Side-chain replacements in a minibinder against a Leptospira DUF4180 domain-containing protein

Target, the DUF4180 domain-containing protein: MKEIKTESGTLAFFNEDDILLEDPNSFLEIVFSTSSETIVFSKSNFHEKFYELKSGFAGEILQKITNYKLRMIILGDFSGYESKSFKDFVYESNQNGKVIFISDLEAGLKLLK

Starting binder: SNLATEMMKSVAENIDAGNLEAARKTLHRLFKMVVRQLKTATGEEKARLEALQMEVMDKARYVLIRLKEQQ

The predicted pose of the binder on its target:
Amino acid sequence: MKEIKTESGTLAFFNEDDILLEDPNSFLEIVFSTSSETIVFSKSNFHEKFYELKSGFAGEILQKITNYKLRMIILGDFSGYESKSFKDFVYESNQNGKVIFISDLEAGLKLLK
Amino acid sequence: SNLATEMMKSVAENIDAGNLEAARKTLHRLFKMVVRQLKTATGEEKARLEALQMEVMDKARYVLIRLKEQQ
Repeated sequence: MKEIKTESGTLAFFNEDDILLEDPNSFLEIVFSTSSETIVFSKSNFHEKFYELKSGFAGEILQKITNYKLRMIILGDFSGYESKSFKDFVYESNQNGKVIFISDLEAGLKLLK
Repeated sequence: SNLATEMMKSVAENIDAGNLEAARKTLHRLFKMVVRQLKTATGEEKARLEALQMEVMDKARYVLIRLKEQQ
């Protein structure tokens, strides 16, 4: 994890190999370890079940984001997910502006609310 | 639990004394303890542990901000 200063605050930034998050409490360990309000992950930092909405993993993380007034960007290519429910989830999440699924960091930062 | 209460008291004492790294270490132990207990908690015990987790996380962020201000 590294911290990156931006005009809208400091980011807690994770590279693809930094961590694998397999449960919501592993995410809370990261929240425990940083004062940054915006956390940037790569798609591969989350176990694949995060992207399977029925697992409940994404829902639990979103609840933590709300509870601790955080924002998150997940960097990657999400075009390979064919599920309509997943595509709708990503669209609504990006519109909400607290959890952003996107391939470009600077574009993601502009979507944060 | 009485142990969690004593550990939070120790955190407060360490913060007041400026022992921020010691406070952070105790908060991390509390965090791990709460995570373990939540695995089997239900009802009022679960609600109590969730409230404690939020308090631990709030204190941890405060301590981190204080540590960064010393740098």

All structures, and all gains or losses in binding, were computed rather than measured.

Round 1. The first template, the starting binder, received F31N. In its second helix, F31 had rested against the helical target residues L28, E29 and F32. The replacement was predicted to be very harmful, and the variant could not be placed reliably on the target. A small polar amide probably could not cover this largely hydrophobic patch as the phenyl ring had.

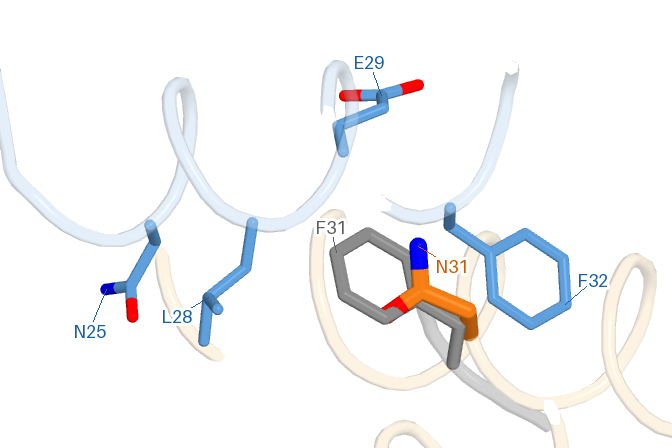
Binder F31N with target N25, L28, E29 and F32; close-ups show the old side chain in gray, the new one in orange and target residues in blue. Here and below, any dashes link polar atoms that lie close in one sampled model; the discussion ignores those that don't recur across predictions.

Round 2. A60I altered an alanine in the binder's third helix that had touched target F32. The prediction was that this would harm binding, and no dependable arrangement of the complex emerged. Isoleucine is hydrophobic, but its branched side chain may have been too bulky for a space that suited a methyl group.

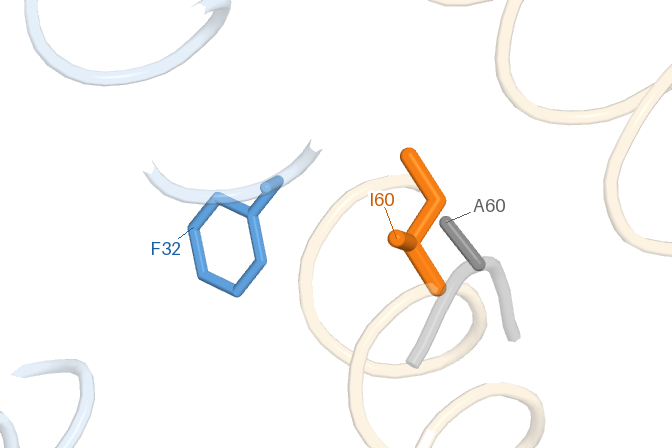
Binder A60I beside target F32.

Round 3. R24L, A60T and L64Q were made together. Binder R24 had only grazed target F32 and S33, while A60 had met target F32 and L64 had lain against the target loop residue T34. The set was predicted to be harmful and left the binding mode uncertain. Branching at position 60 or lost hydrophobic surface at 64 could have contributed, but no single replacement could be blamed.

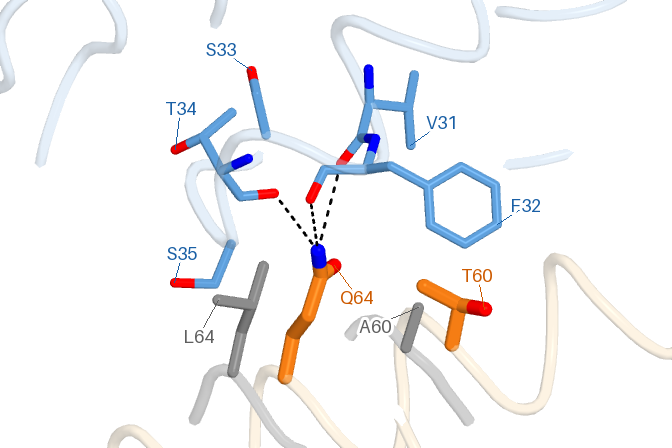
Binder L64Q and A60T with target V31, F32, S33, T34 and S35.

Round 4. M57Y replaced a methionine in the binder's third helix that had nestled against target V31, F32 and Y68. It was predicted to be harmful. The tyrosine kept V31 and Y68 but not F32. Binder M54 gained contact with target N67, whereas binder L27 left target F32 and binder H28 lost its hydrogen bond to target E29. The rigid ring may have disturbed the fit of the neighboring helix.

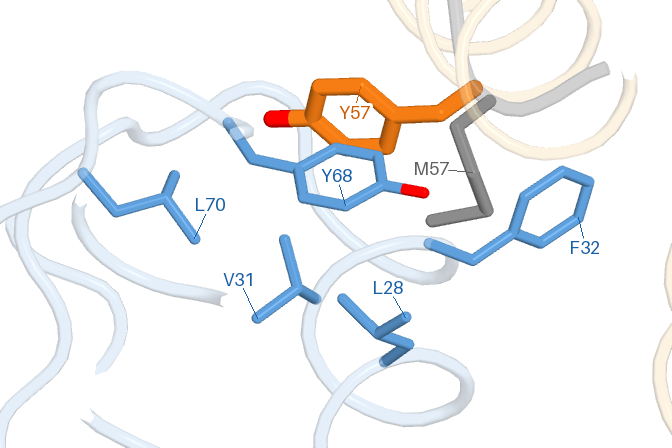
Binder M57Y with target L28, V31, F32, Y68 and L70.

Round 5. L27Y was introduced in the binder's second helix, where the leucine had contacted target F32. A strongly harmful effect was predicted, with no trustworthy placement of the binder. The larger tyrosine plausibly crowded either the target ring or the binder's own helices.

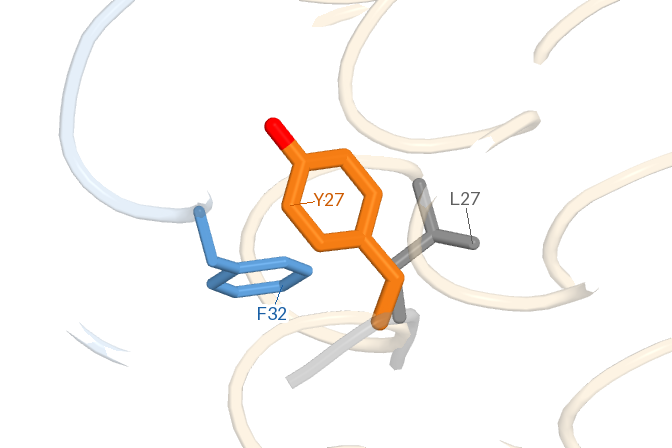
Binder L27Y beside target F32.

Round 6. F31Y added a hydroxyl to the binder ring that had lain across target L28, E29 and F32. This was predicted to be harmful, though less so than asparagine, and the docking was again uncertain. Keeping the ring was apparently not enough, perhaps because the site had neither room nor a polar partner for the hydroxyl.

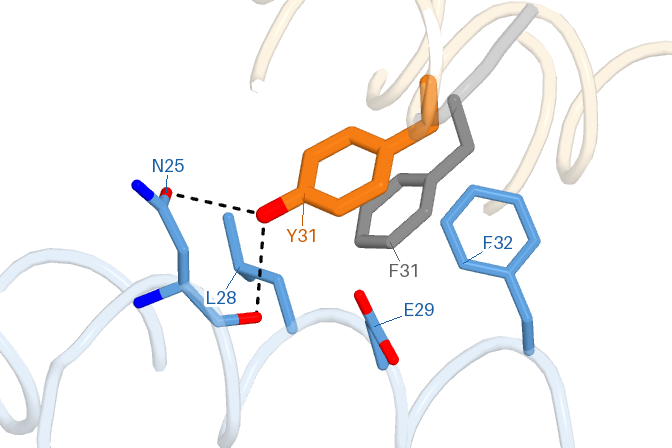
Binder F31Y with target N25, L28, E29 and F32.

Round 7. H28K replaced a histidine in the binder's second helix that had hydrogen-bonded to target E29 and leaned on target F32. It was predicted to be very helpful, and the variant became the template. The lysine kept the F32 contact without the hydrogen bond. A positive charge near acidic E29 might have been favorable, but no salt bridge appeared, and the contacts did not explain the gain.

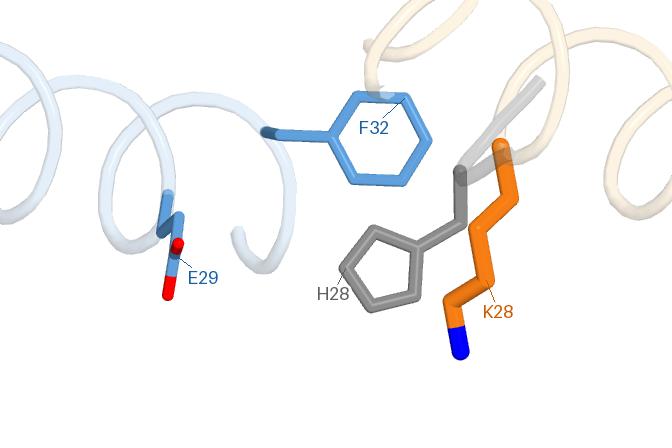
Binder H28K with target E29 and F32.

Round 8. M57E placed an acid where binder M57 now touched target L28, V31, F32 and Y68. The replacement was predicted to be helpful and was carried forward. The binder shifted, and E57 retained the L28 contact while forming a salt bridge with target K64 and a backbone hydrogen bond with target Y68. Binder R24 gained a hydrogen bond to the backbone of target F32, and binder K28 met and hydrogen-bonded to target S33. Lost were the contacts of binder L27 with target F32 and binder M54 with target Y68, along with the bond from binder R61 to the backbone of target S35. The charge pair and the new seating probably outweighed the hydrophobic contact given up.

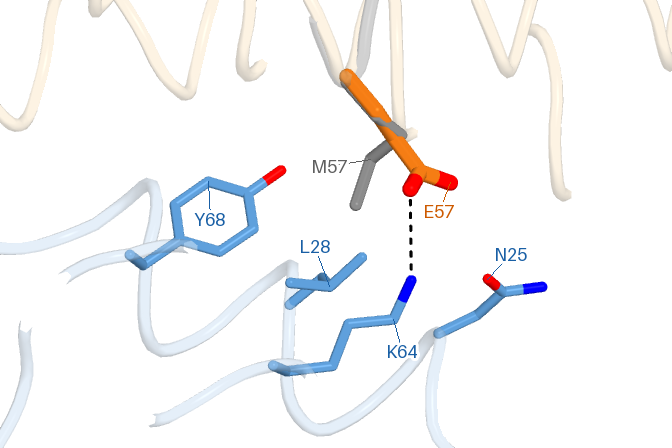
Binder M57E with target N25, L28, K64 and Y68, the old binder superposed on the new pose.

Round 9. F31D was made with binder F31 covering target N25, L28, E29 and F32. Predictions marked it as very harmful and gave no credible complex. Aspartate removed the ring and would have set a negative charge near target E29. Together with rounds 1 and 6, this suggested a need for a large, wholly nonpolar side chain.

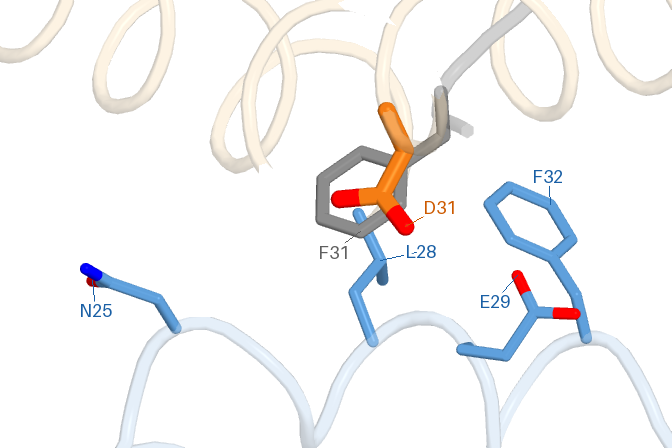
Binder F31D with target N25, L28, E29 and F32.

Round 10. E57D shortened the binder glutamate that had engaged target L28, K64 and Y68. Binding was predicted to be harmed severely. The aspartate merely brushed target F32 and Y68, the salt bridge was gone, and binder Q53 lost a hydrogen bond to target N25. Charge alone was evidently insufficient, and glutamate's extra methylene was probably needed to reach K64.

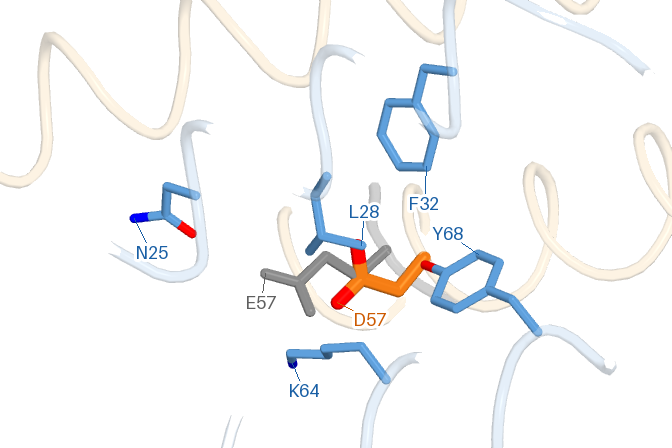
Binder E57D with target N25, L28, F32, K64 and Y68.

Round 11. E57K, A60E and K68P were combined in the binder's third helix. E57 had paired with target K64 and met L28 and Y68, and A60 had touched target F32. Binder K68 had lain along the target loop residues S35 and E37 and hydrogen-bonded to the backbone of target Y68. The combination was predicted to be very harmful, and the binder's position could not be established. Lysine facing target K64, an acid against target F32 and proline within a helix were all plausible causes, but they were not separated.

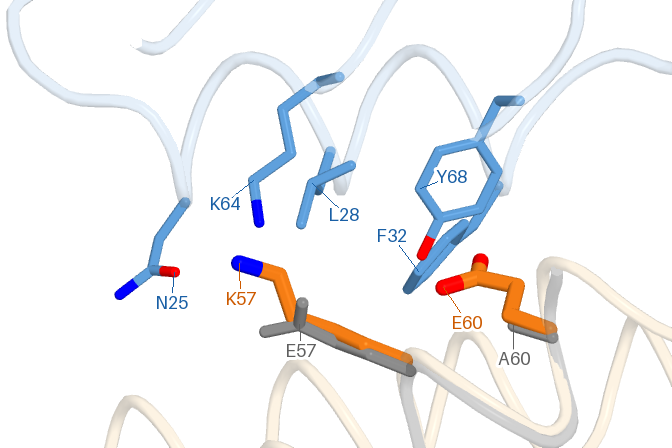
Binder E57K and A60E with target N25, L28, F32, K64 and Y68, the variant superposed on the earlier design's pose.

Round 12. K68Q neutralized the binder lysine that had contacted target S35, E37 and the backbone of target Y68. A helpful effect was predicted, so this design became the template. Glutamine kept the E37 contact and the backbone hydrogen bond, but not the S35 contact. A positive charge thus seemed unnecessary here, although the contacts offered no clear reason for the improvement.

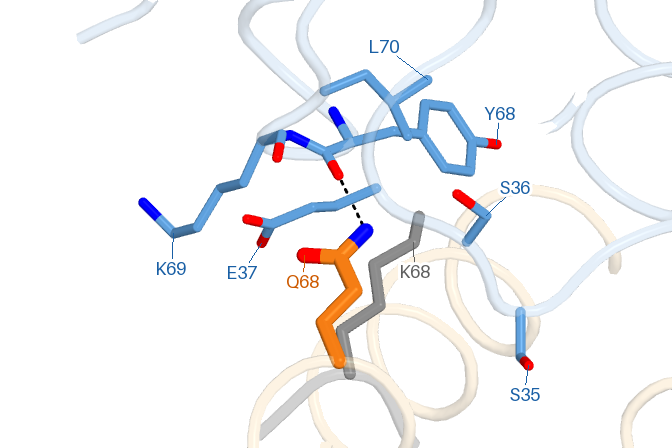
Binder K68Q with target S35, S36, E37, Y68, K69 and L70.

Round 13. A17E changed a residue in the binder's first helix that had made no consistent contact with the target. It was predicted to be harmless but no help, and the template was kept. The glutamate also stayed clear of the target, which probably explained the indifference.

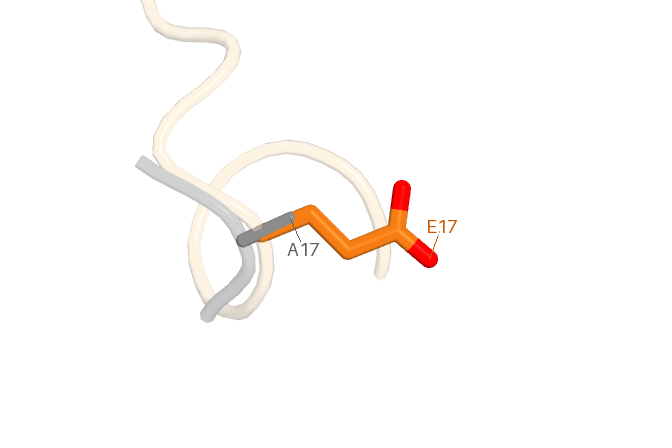
Binder A17E, with no target residue near enough to be drawn.

Round 14. K28H, T42E and Q68Y were applied together. Binder K28 had touched target F32 and S33, with a hydrogen bond to the latter, and T42 had sat in a binder loop without lasting target contact. Binder Q68 had met target E37 and the backbone of target Y68. The set was predicted to be helpful and was adopted. The restored H28 lay against target F32 and S33 and hydrogen-bonded to the backbone of target E29, while E42 remained off the interface. Binder Y68 gave up the backbone bond and spread over target S35, S36, E37 and L70. Binder E21 gained a hydrogen bond to target S35, and binder R24 met target T34 and S35, while binder L67 and Q71 lost their earlier interactions with S35. Broader coverage of the target loops may have helped, but no replacement could be credited alone.

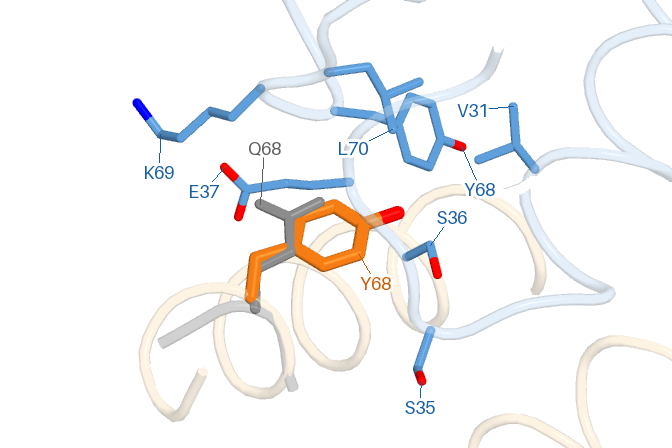
Binder Q68Y with target V31, S35, S36, E37, Y68, K69 and L70.

Round 15. K32R exchanged basic residues in the binder's second helix, where the lysine had rested on target E29. The prediction was for a harmless change without benefit, and it was not retained. Arginine made the same contact, although binder H28 lost its bond to the E29 backbone. Either long, positive side chain appeared to suit this acidic neighbor.

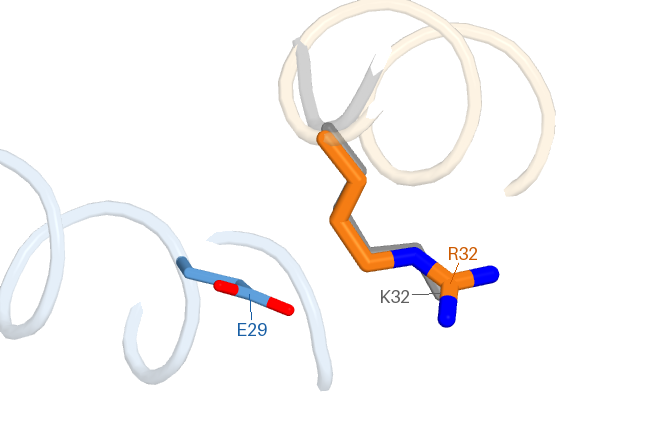
Binder K32R beside target E29.

Round 16. V35Q replaced a valine in the binder's second helix that had touched target N25. It was predicted to be neutral, leaving the template unchanged. Glutamine preserved the contact and added a hydrogen bond to N25. That bond may have done little more than replace bonds to water.

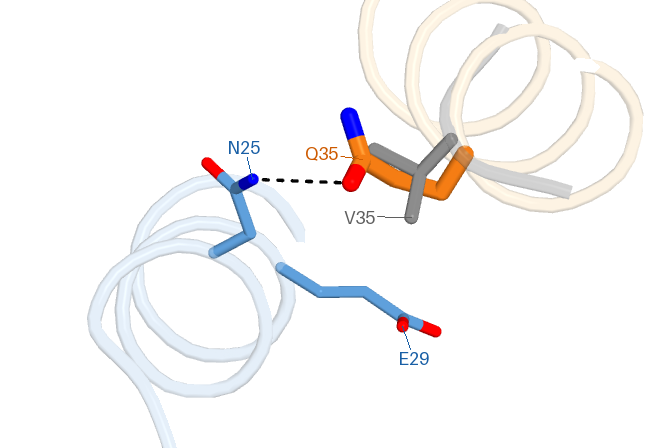
Binder V35Q with target N25 and E29.

Round 17. V35H put an imidazole in place of the same binder valine beside target N25. This was predicted to be harmless, with no gain, and was not adopted. Histidine still touched N25 and hydrogen-bonded to target E29, but binder Q53 lost its bond to N25. As with glutamine, added polar contact brought no net advantage, suggesting a tolerant position.

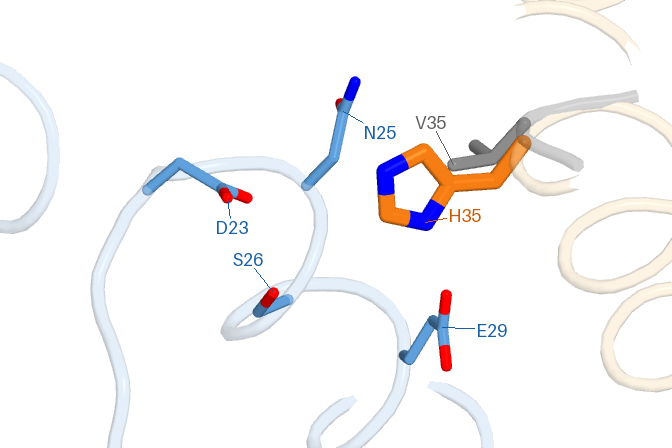
Binder V35H with target D23, N25, S26 and E29.

The best design overall came from round 14 and differed from the start by T42E, M57E and K68Y. Its interface was modelled with confidence, and it was predicted to bind far better than the starting binder.

Final binder: SNLATEMMKSVAENIDAGNLEAARKTLHRLFKMVVRQLKTAEGEEKARLEALQMEVEDKARYVLIRLYEQQ

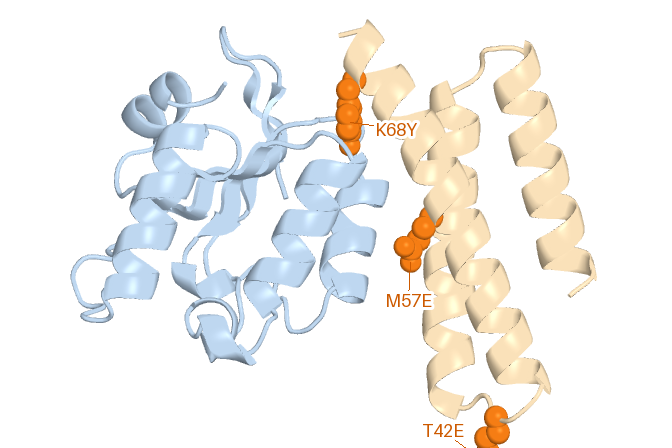
The whole final complex, with the target in pale blue, the binder in pale orange and side chains differing from the start as orange spheres.

The predictions favored a binder whose second and third helices enclosed target F32 and its helical neighbors. They favored phenylalanine at binder position 31, over target L28, E29 and F32, and a small alanine at 60, with binder L64 lying against target V31, F32 and Y68. At binder position 57 they preferred glutamate, acidic and long enough to pair with target K64. Around this center, binder E21, R24 and Q71 hydrogen-bonded to target residues between F32 and S35, binder Q53 bonded to target N25, and binder R61 and I65 flanked target Y68.

At binder position 68, glutamine was favored over lysine, and tyrosine covered the target loops in the best design. At binder position 28, lysine was strongly favored on the starting binder, yet histidine returned in that best design. Neither the tyrosine nor the returning histidine was tested alone. Binder positions 17, 32 and 35 accepted the replacements tried without predicted gain. The predictions argued against polar groups at binder position 31, added bulk at 27 or 60, and tyrosine or the shorter aspartate at 57.